Substitutions in a minibinder against a reverse transcriptase

The target is a reverse transcriptase from Plakobranchus ocellatus, possibly just one domain of it.

Target sequence: MYTHTNSSFKSSTDGQTYKITQGPLTCNSNNIIYLITCQKCFKQYVGQTCQTLRSRFYHHRFTIHNDRDTPVAKHFNLIDHNIQHLNIIAIDHLPHSDTISRLNKETFWIHTLKTTEPQGLNMNEQSSFLIHLRQSF

Starting minibinder: MKRPMTKKDRNFLYPFLKRRVEEGKLGKDEAMEVVEQLMKYDRENFSKEALKKAKKQYDELVKELKKLLQ

Structure prediction before any mutation:
């Protein structure tokens, strides 16, 4: 389920490796950016939460079980896919940061790891407003 | 930021925040916090005259978010 204590992570799309600089991170860390990797097809999803990684994972599990219309739930309910393929790790930590900063960091990692459709699970969005407004990565 | 909030900016931002609140990715208070921070940034970086149209867009955005977050 969780990958405990990681020092690096990789984009499945382009093979680039990145170091976790705000560590160590655990499933009990809050105010994080996290990375889901499907262990069946290796597509990835970047998300954020002000809660713990554990709490966010339980919410993903709930959406998968109830077949909700969300990117992660739809993916892990595909033929030959299931929740046991879901790997989730924390990749960044923004303690004491505000919500805009966390959303900007999520967007940064989505673009850096190249996790948007079709190569990944993140929806393509016109999120340039937040990037344009907060050009402070 | 190079310009105050525009209608085009609001049209992108509202669905962005709404979707995240509905999916449980963002708390209701956090969505409002985003709007408040943007208002503060614009107030700090642009004259009152430059913000006339932006104020209308912020007022509409706040109204729609409060309705969503009930």
């Amino acid at each position: 389920m969780y990958t405990h204590t990681n020092s690096s992570f990789k984009s499945s799309t382009d093979g680039q490796t990145y170091k976790i600089t705000q560590g160590p991170l655990t499933c009990n860390s809050n105010n994080i950016i996290y990375l889901i990797t499907c262990q069946k097809c290796f597509k990835q999803y970047v998300g954020q939460t002000c809660q713990t990684l554990r709490s966010r994972f339980y919410h993903h599990r709930f959406t998968i079980h109830n077949d909700r219309d969300t990117p992660v739930a739809k993916h892990f309910n595909l033929i030959d896919h299931n929740i046991q393929h879901l790997n989730i790790i924390a990749i960044d930590h923004l303690p004491h940061s505000d919500t805009i900063s966390r959303l900007n960091k999520e967007t940064f990692w989505i673009h850096t790891l190249k996790t948007t459709e079709p190569q990944g699970l993140n929806m393509n969005e016109q999120s340039s407003f937040l990037i344009h407004l907060r050009q402070s990565f | 930021m190079k310009r105050p909030m525009t209608k085009k900016d609001r049209n992108f931002l509202y669905p962005f925040l709404k979707r995240r609140v509905e999916e449980g990715k963002l708390g209701k208070d956090e969505a409002m916090e985003v709007v408040e921070q943007l208002m503060k940034y614009d107030r700090e970086n642009f004259s009152k005259e430059a913000l006339k149209k932006a104020k209308k867009q912020y007022d509409e955005l706040v109204k729609e978010l409060k309705k969503l977050l009930q």

Every structure and effect described here comes from computer prediction rather than measurement.

Q: The binder's Tyr41, in helix 2, has no lasting contact with the target. Is the Y41Q variant predicted to bind less well than the starting design?

A: No, about as well. Gln41 only brushes the target's Ile100 and Arg134, so little seems to be gained or lost. The starting design remains the reference, the best design so far and the base for the next step.

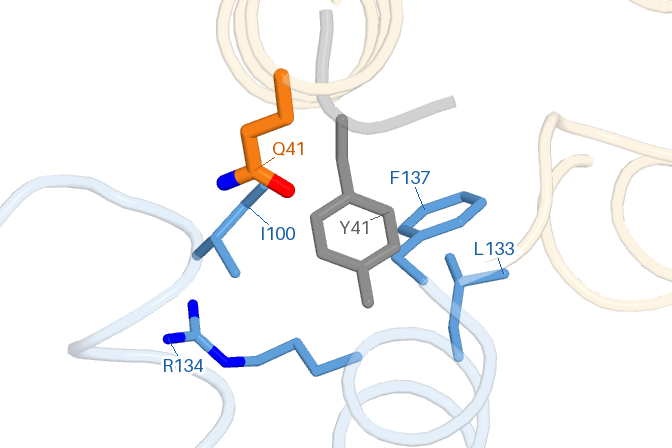
Y41Q near the target's Ile100 and Arg134, with the old side chain gray, the new one orange and target residues blue. Dashes in these pictures mark polar contacts in a single prediction; a bond that most other predictions lack is treated as absent in the text.

Q: Leu26, in the loop after the binder's first helix, rests against the target's Leu103. What affinity change is expected for L26Y?

A: A large decrease, and the substitution is dropped. The model cannot place this variant on the target with confidence. Perhaps tyrosine is too bulky or too polar for the space that leucine fills.

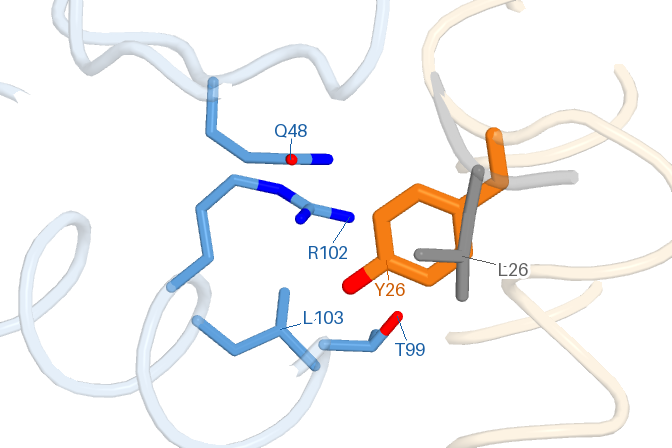
L26Y with the target's Gln48, Arg102 and Leu103.

Q: Glu33, in binder helix 2, hydrogen bonds to the target's Thr99. Tell me whether E33N gains or loses predicted affinity.

A: Neither, so Glu33 stays. The shorter Asn33 makes no consistent contact, and the binder's Phe12 and Leu26 also lose their packing. The bond to Thr99 appears dispensable, perhaps because water can replace it.

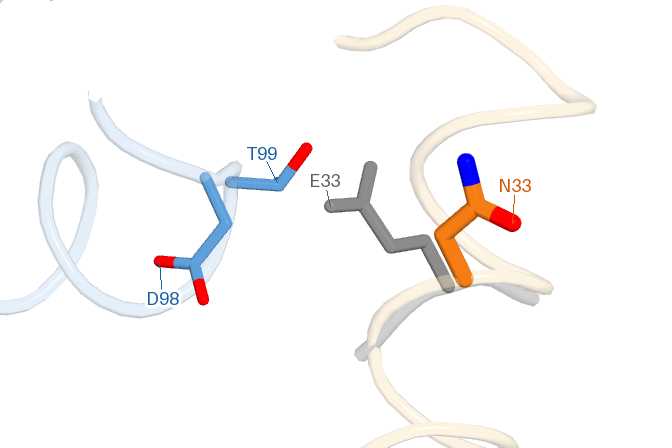
E33N beside the target's Asp98 and Thr99.

Q: Phe16, in binder helix 1, lies against the target's Leu130. Would F16Y be worth keeping for binding purposes?

A: Not especially; predicted binding hardly changes, and Phe16 stays. Tyr16 grazes the target's Leu103 and Leu130, while the binder's Arg20 gains a salt bridge to target Glu106. Keeping the aromatic ring probably makes the added hydroxyl tolerable.

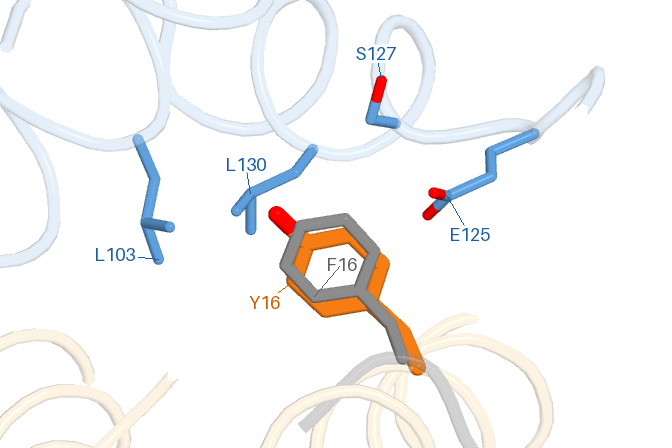
F16Y among the target's Leu103, Glu125 and Leu130.

Q: Lys2, in the binder's N-terminal loop, has no regular partner on the target. How does K2R change modelled binding?

A: It leaves binding much as it is and is not kept. Arg2 finds no partner either. Elsewhere, binder Glu23 meets target Thr70 and binder Phe12 leaves target Gln126. Trading one unpaired positive charge for another seems to matter little.

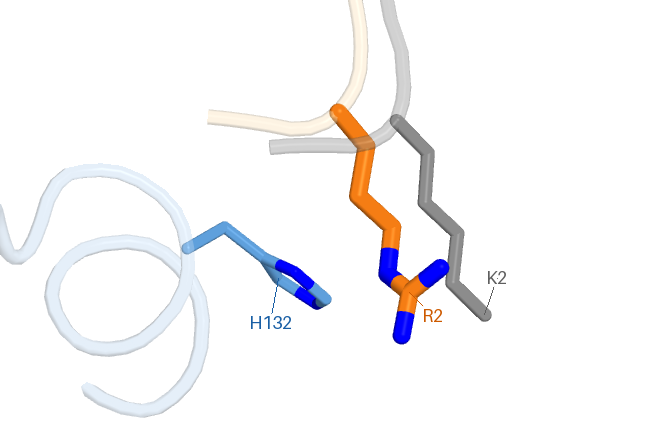
K2R near the target's His132.

Q: Phe12, in binder helix 1, leans on the target's Gln126. True or false: F12L strengthens predicted binding.

A: True, and this variant becomes the reference. Leu12 touches both Gln126 and Phe129 of the target. The binder's Phe16 now also reaches target Leu103 and Glu125, and its Arg20 pairs with target Glu106. The smaller hydrophobic side chain may let the whole helix settle more snugly.

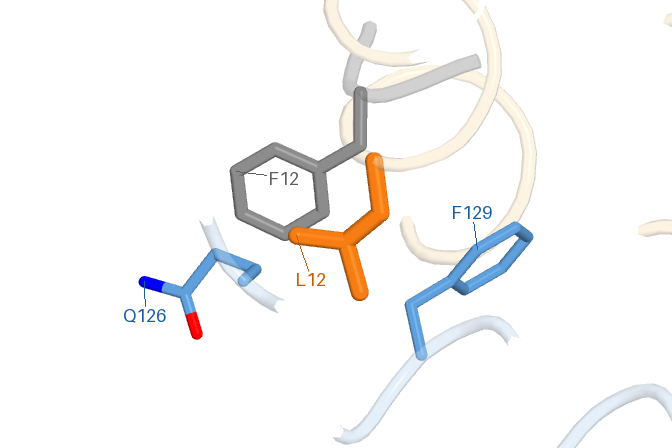
F12L with the target's Gln126 and Phe129.

Q: With Leu12 in place, the binder's Tyr41 just grazes the target's Ser136. Is the Y41Q variant now expected to bind less well than the reference?

A: Yes, less well, so Tyr41 stays. Gln41 holds no contact with the target. Losing so faint a touch hardly explains the decline.

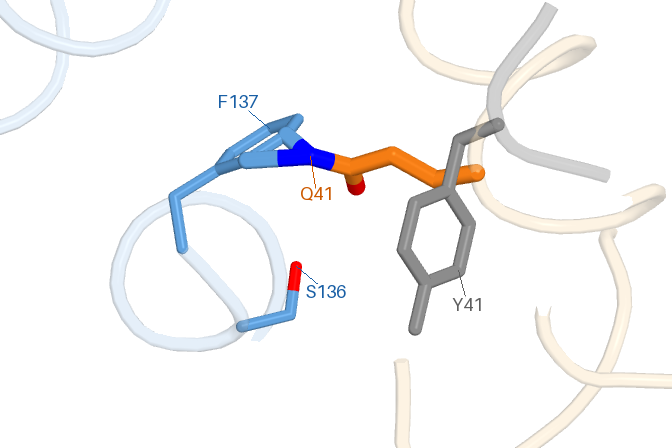
Y41Q near the target's Ser136 and Phe137.

Q: The binder's Phe16 now nestles against the target's Leu103, Glu125 and Leu130. What is the expected affinity change for F16R?

A: A large decrease, and it is discarded. Arg16 lies against target Thr107 and forms a salt bridge with Glu125, but the binder sits differently. Its Leu12 and Leu13 leave target Phe129, with Leu13 moving to Ile100 and Leu103. A charge pair apparently cannot replace a ring that fits among leucines.

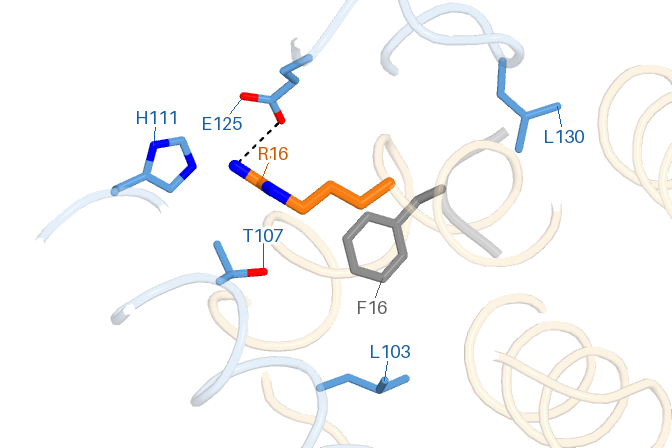
F16R with the target's Leu103, Thr107, Glu125 and Leu130.

Q: Leu13, in binder helix 1, sits against the target's Phe129. Tell me whether L13Q is predicted to gain or lose affinity.

A: It loses affinity, so Leu13 stays. The binder moves to a new position, where Gln13 touches target Leu103 and hydrogen bonds to Asn104. Binder Leu12 leaves target Gln126 and Phe129, and binder Phe16 leaves Leu103. A polar amide probably suits this hydrophobic face of the helix poorly.

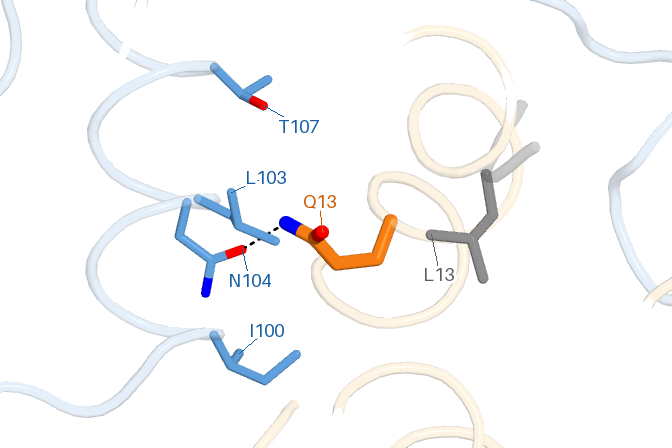
L13Q with the target's Leu103 and Asn104, the old binder laid onto the new pose.

Q: Glu30, in binder helix 2, touches the target's Cys50 and forms a salt bridge with its Arg102. If E30Q were adopted, would it earn its place?

A: Not especially; modelled binding is about the same, and Glu30 stays. Gln30 only skims the target's Cys50, Thr99 and Arg102. The salt bridge seems to contribute little.

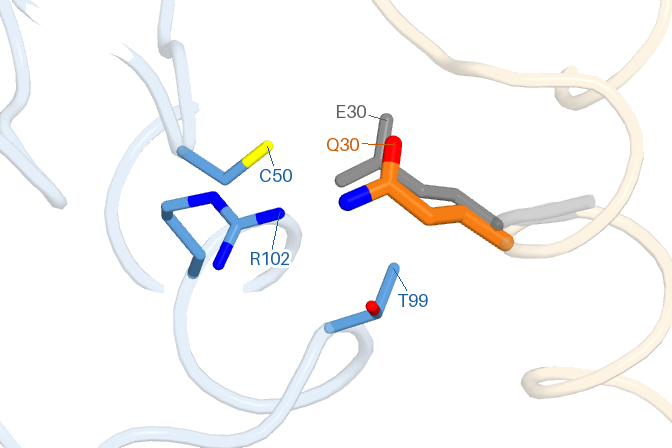
E30Q beside the target's Cys50, Thr99 and Arg102.

Q: Back at the binder's Phe16, which contacts the target's Leu103, Glu125 and Leu130, what does F16V do to predicted binding?

A: It erodes binding severely and is dropped. Val16 makes only a glancing contact with Glu125. The binder also loses the salt bridge from its Arg20 to that glutamate and the hydrogen bond from its Glu23 to target Tyr45. With tyrosine tolerated and both arginine and valine costly, the position seems to need a large aromatic ring.

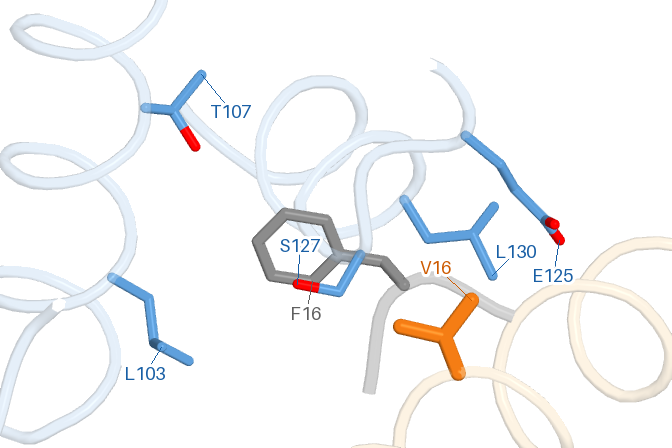
F16V among the target's Leu103, Glu125 and Leu130.

Q: The binder's loop residue Lys25 hydrogen bonds to the target's Tyr45 and Val46 backbone and pairs with its Glu106. The lysine's own backbone bonds to target Gln48. True or false: K25Y strengthens computed binding.

A: False; it is essentially unchanged, and Lys25 stays. Tyr25 keeps the backbone bond to Gln48, adds another to target Arg56, and lies against Arg56, His59 and His60. Binder Glu23 loses its hold on target Tyr45 and Pro71. The new contacts may roughly offset the lost ones.

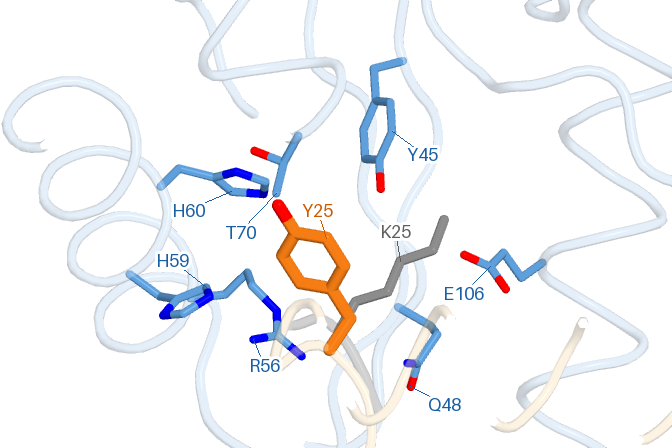
K25Y with the target's Tyr45, Gln48, Arg56, His59 and Glu106.

Q: Glu23, at the end of binder helix 1, hydrogen bonds to the target's Tyr45 and rests on its Pro71. Is the E23K variant predicted to bind less well than the reference?

A: Yes, less well, and it is set aside. Lys23 turns to target Asp69, making a salt bridge and a hydrogen bond to its backbone. Meanwhile, binder Lys25 loses target Glu106 and binder Phe16 loses Leu103. The charge reversal may cost more among its neighbors than the new pair returns.

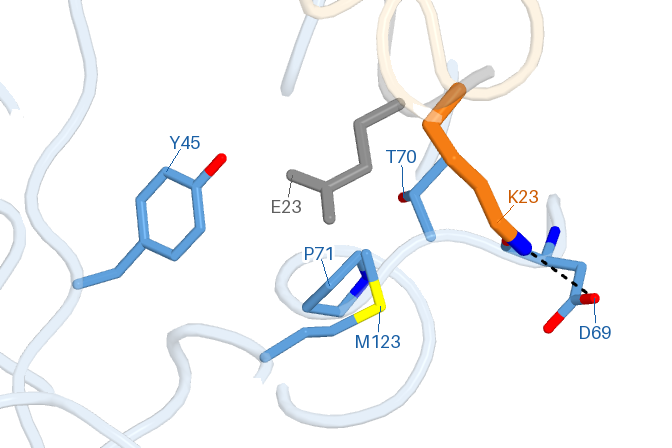
E23K with the target's Tyr45, Asp69 and Pro71.

Q: Arg20, in binder helix 1, forms salt bridges with the target's Glu106 and Glu125. What affinity change is expected for R20Q?

A: An increase, so R20Q joins F12L in the reference. Gln20 hydrogen bonds to target Gln48 and Glu106 and tucks against Leu103. Binder Phe16 trades target Glu125 for Gln126, which binder Leu12 no longer touches. A shorter, neutral amide may fit better beside a leucine, since it can both donate and accept hydrogen bonds without burying a charge.

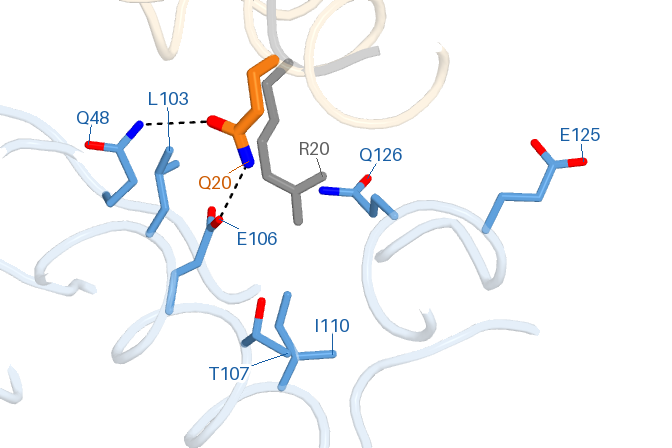
R20Q among the target's Gln48, Leu103, Glu106 and Glu125.

Q: Val34, in binder helix 2, fits against the target's Thr99 and Ile100. Tell me whether V34W gains or loses modelled affinity.

A: It loses a great deal, and Val34 stays. No reliable bound arrangement emerges. The likely cause is crowding, with too little room for tryptophan against this target helix.

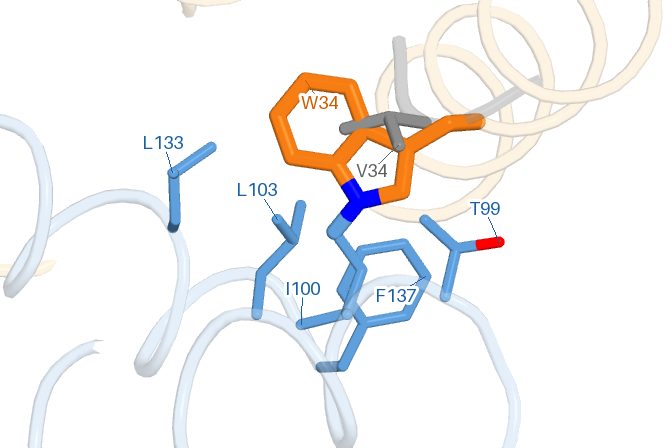
V34W with the target's Thr99, Ile100 and Leu103.

Q: The binder's Glu30 still pairs with the target's Arg102. Would E30A be worth keeping for binding purposes?

A: Not especially; predicted binding holds about level, so the reference is unchanged. Ala30 does not engage the target, and some packing along binder helix 1 rearranges. As with glutamine here, the result suggests that the salt bridge is optional.

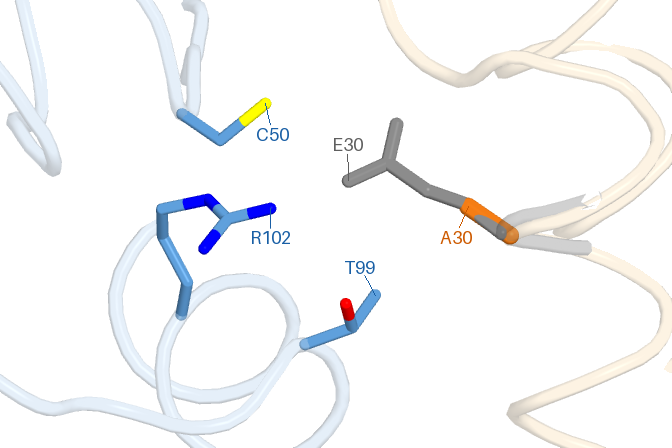
E30A near the target's Cys50, Thr99 and Arg102.

Q: In the reference carrying Leu12 and Gln20, the binder's Tyr41 hydrogen bonds to the backbone of the target's Ser136. How does Y41Q change predicted binding here?

A: It boosts binding and enters the reference. Gln41 only brushes target Ile100. Binder Lys2 gains contact with target Phe137, while binder Leu38 loses it and binder Arg19 loses its salt bridge to Glu125. These contacts do not explain the gain. The same substitution has been neutral, harmful and helpful, so its effect may depend on the surrounding sequence.

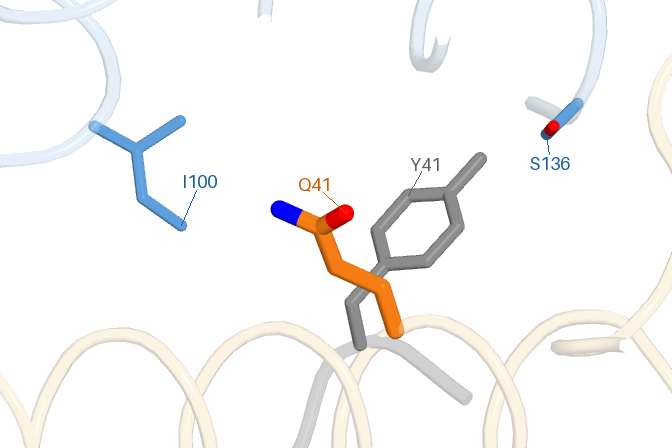
Y41Q near the target's Ile100 and Ser136.

Q: Ala50, in binder helix 3, sits clear of the target. True or false: A50E strengthens predicted binding.

A: False; binding is essentially unchanged, and Ala50 stays. Glu50 is also out of reach, so its charge presumably has nothing to act on.

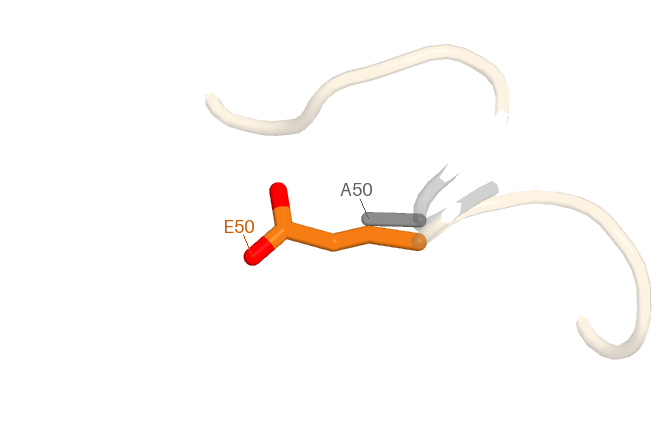
A50E, with no target residue close enough to draw.

Q: Met39, in binder helix 2, makes no persistent contact with the target. Is the M39L variant expected to bind less well than the reference?

A: No, about as well, and it is not kept. Leu39 stays off the interface too, which probably explains why this conservative exchange has little effect.

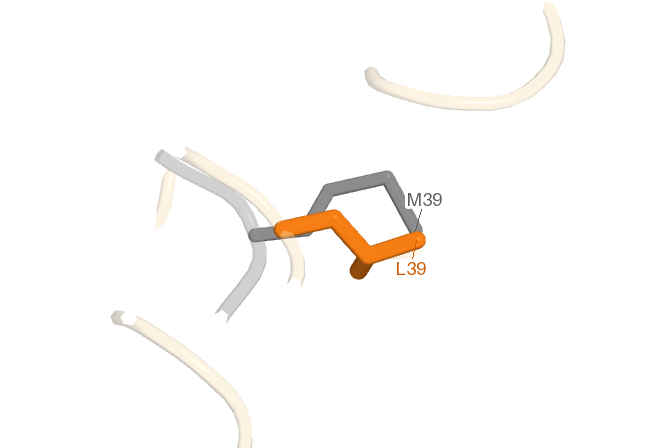
M39L, with no target residue near enough to show.

The best design overall carries F12L, R20Q and Y41Q. It is predicted to bind far better than the starting design, and its interface is modelled with confidence.

Final minibinder: MKRPMTKKDRNLLYPFLKRQVEEGKLGKDEAMEVVEQLMKQDRENFSKEALKKAKKQYDELVKELKKLLQ

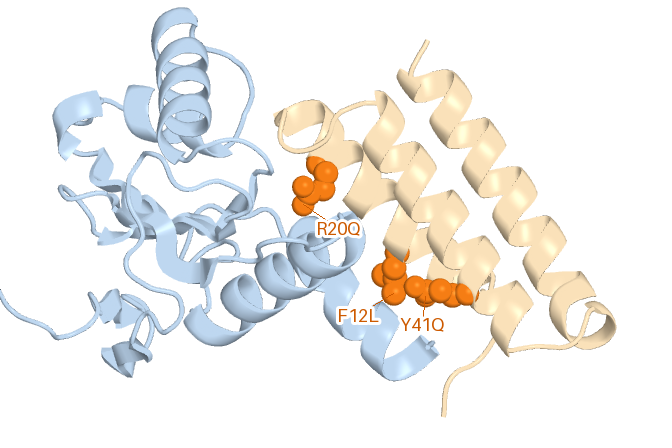
The final complex, with the target pale blue, the binder pale orange and the side chains that differ from the start as orange spheres.

The predictions favor a binder that covers the target's Ile100 and Leu103 with well-fitted side chains. On helix 1, that means an aromatic ring at binder position 16 and glutamine rather than arginine at 20, bonding to target Gln48 and Glu106. Leucine is preferred to phenylalanine at 12 and to glutamine at 13, although neither leucine holds a lasting contact in the final model. On helix 2, a compact Val34 meets target Thr99 and Ile100, with binder Gln37 and Leu38 also against Ile100.

The binder's Glu23 and Lys25 provide polar links to target Tyr45, and the backbone around them bonds to Gln48 and Arg56, though tyrosine serves about as well at 25. Binder positions 2, 30, 33, 39 and 50 tolerate the substitutions tried, and glutamine at 41 is favored only alongside both Leu12 and Gln20. The predictions argue against bulky aromatics at 26 and 34, arginine or valine at 16, and lysine at 23. On this target, a new salt bridge appears to be a poor trade when it disturbs the surrounding packing.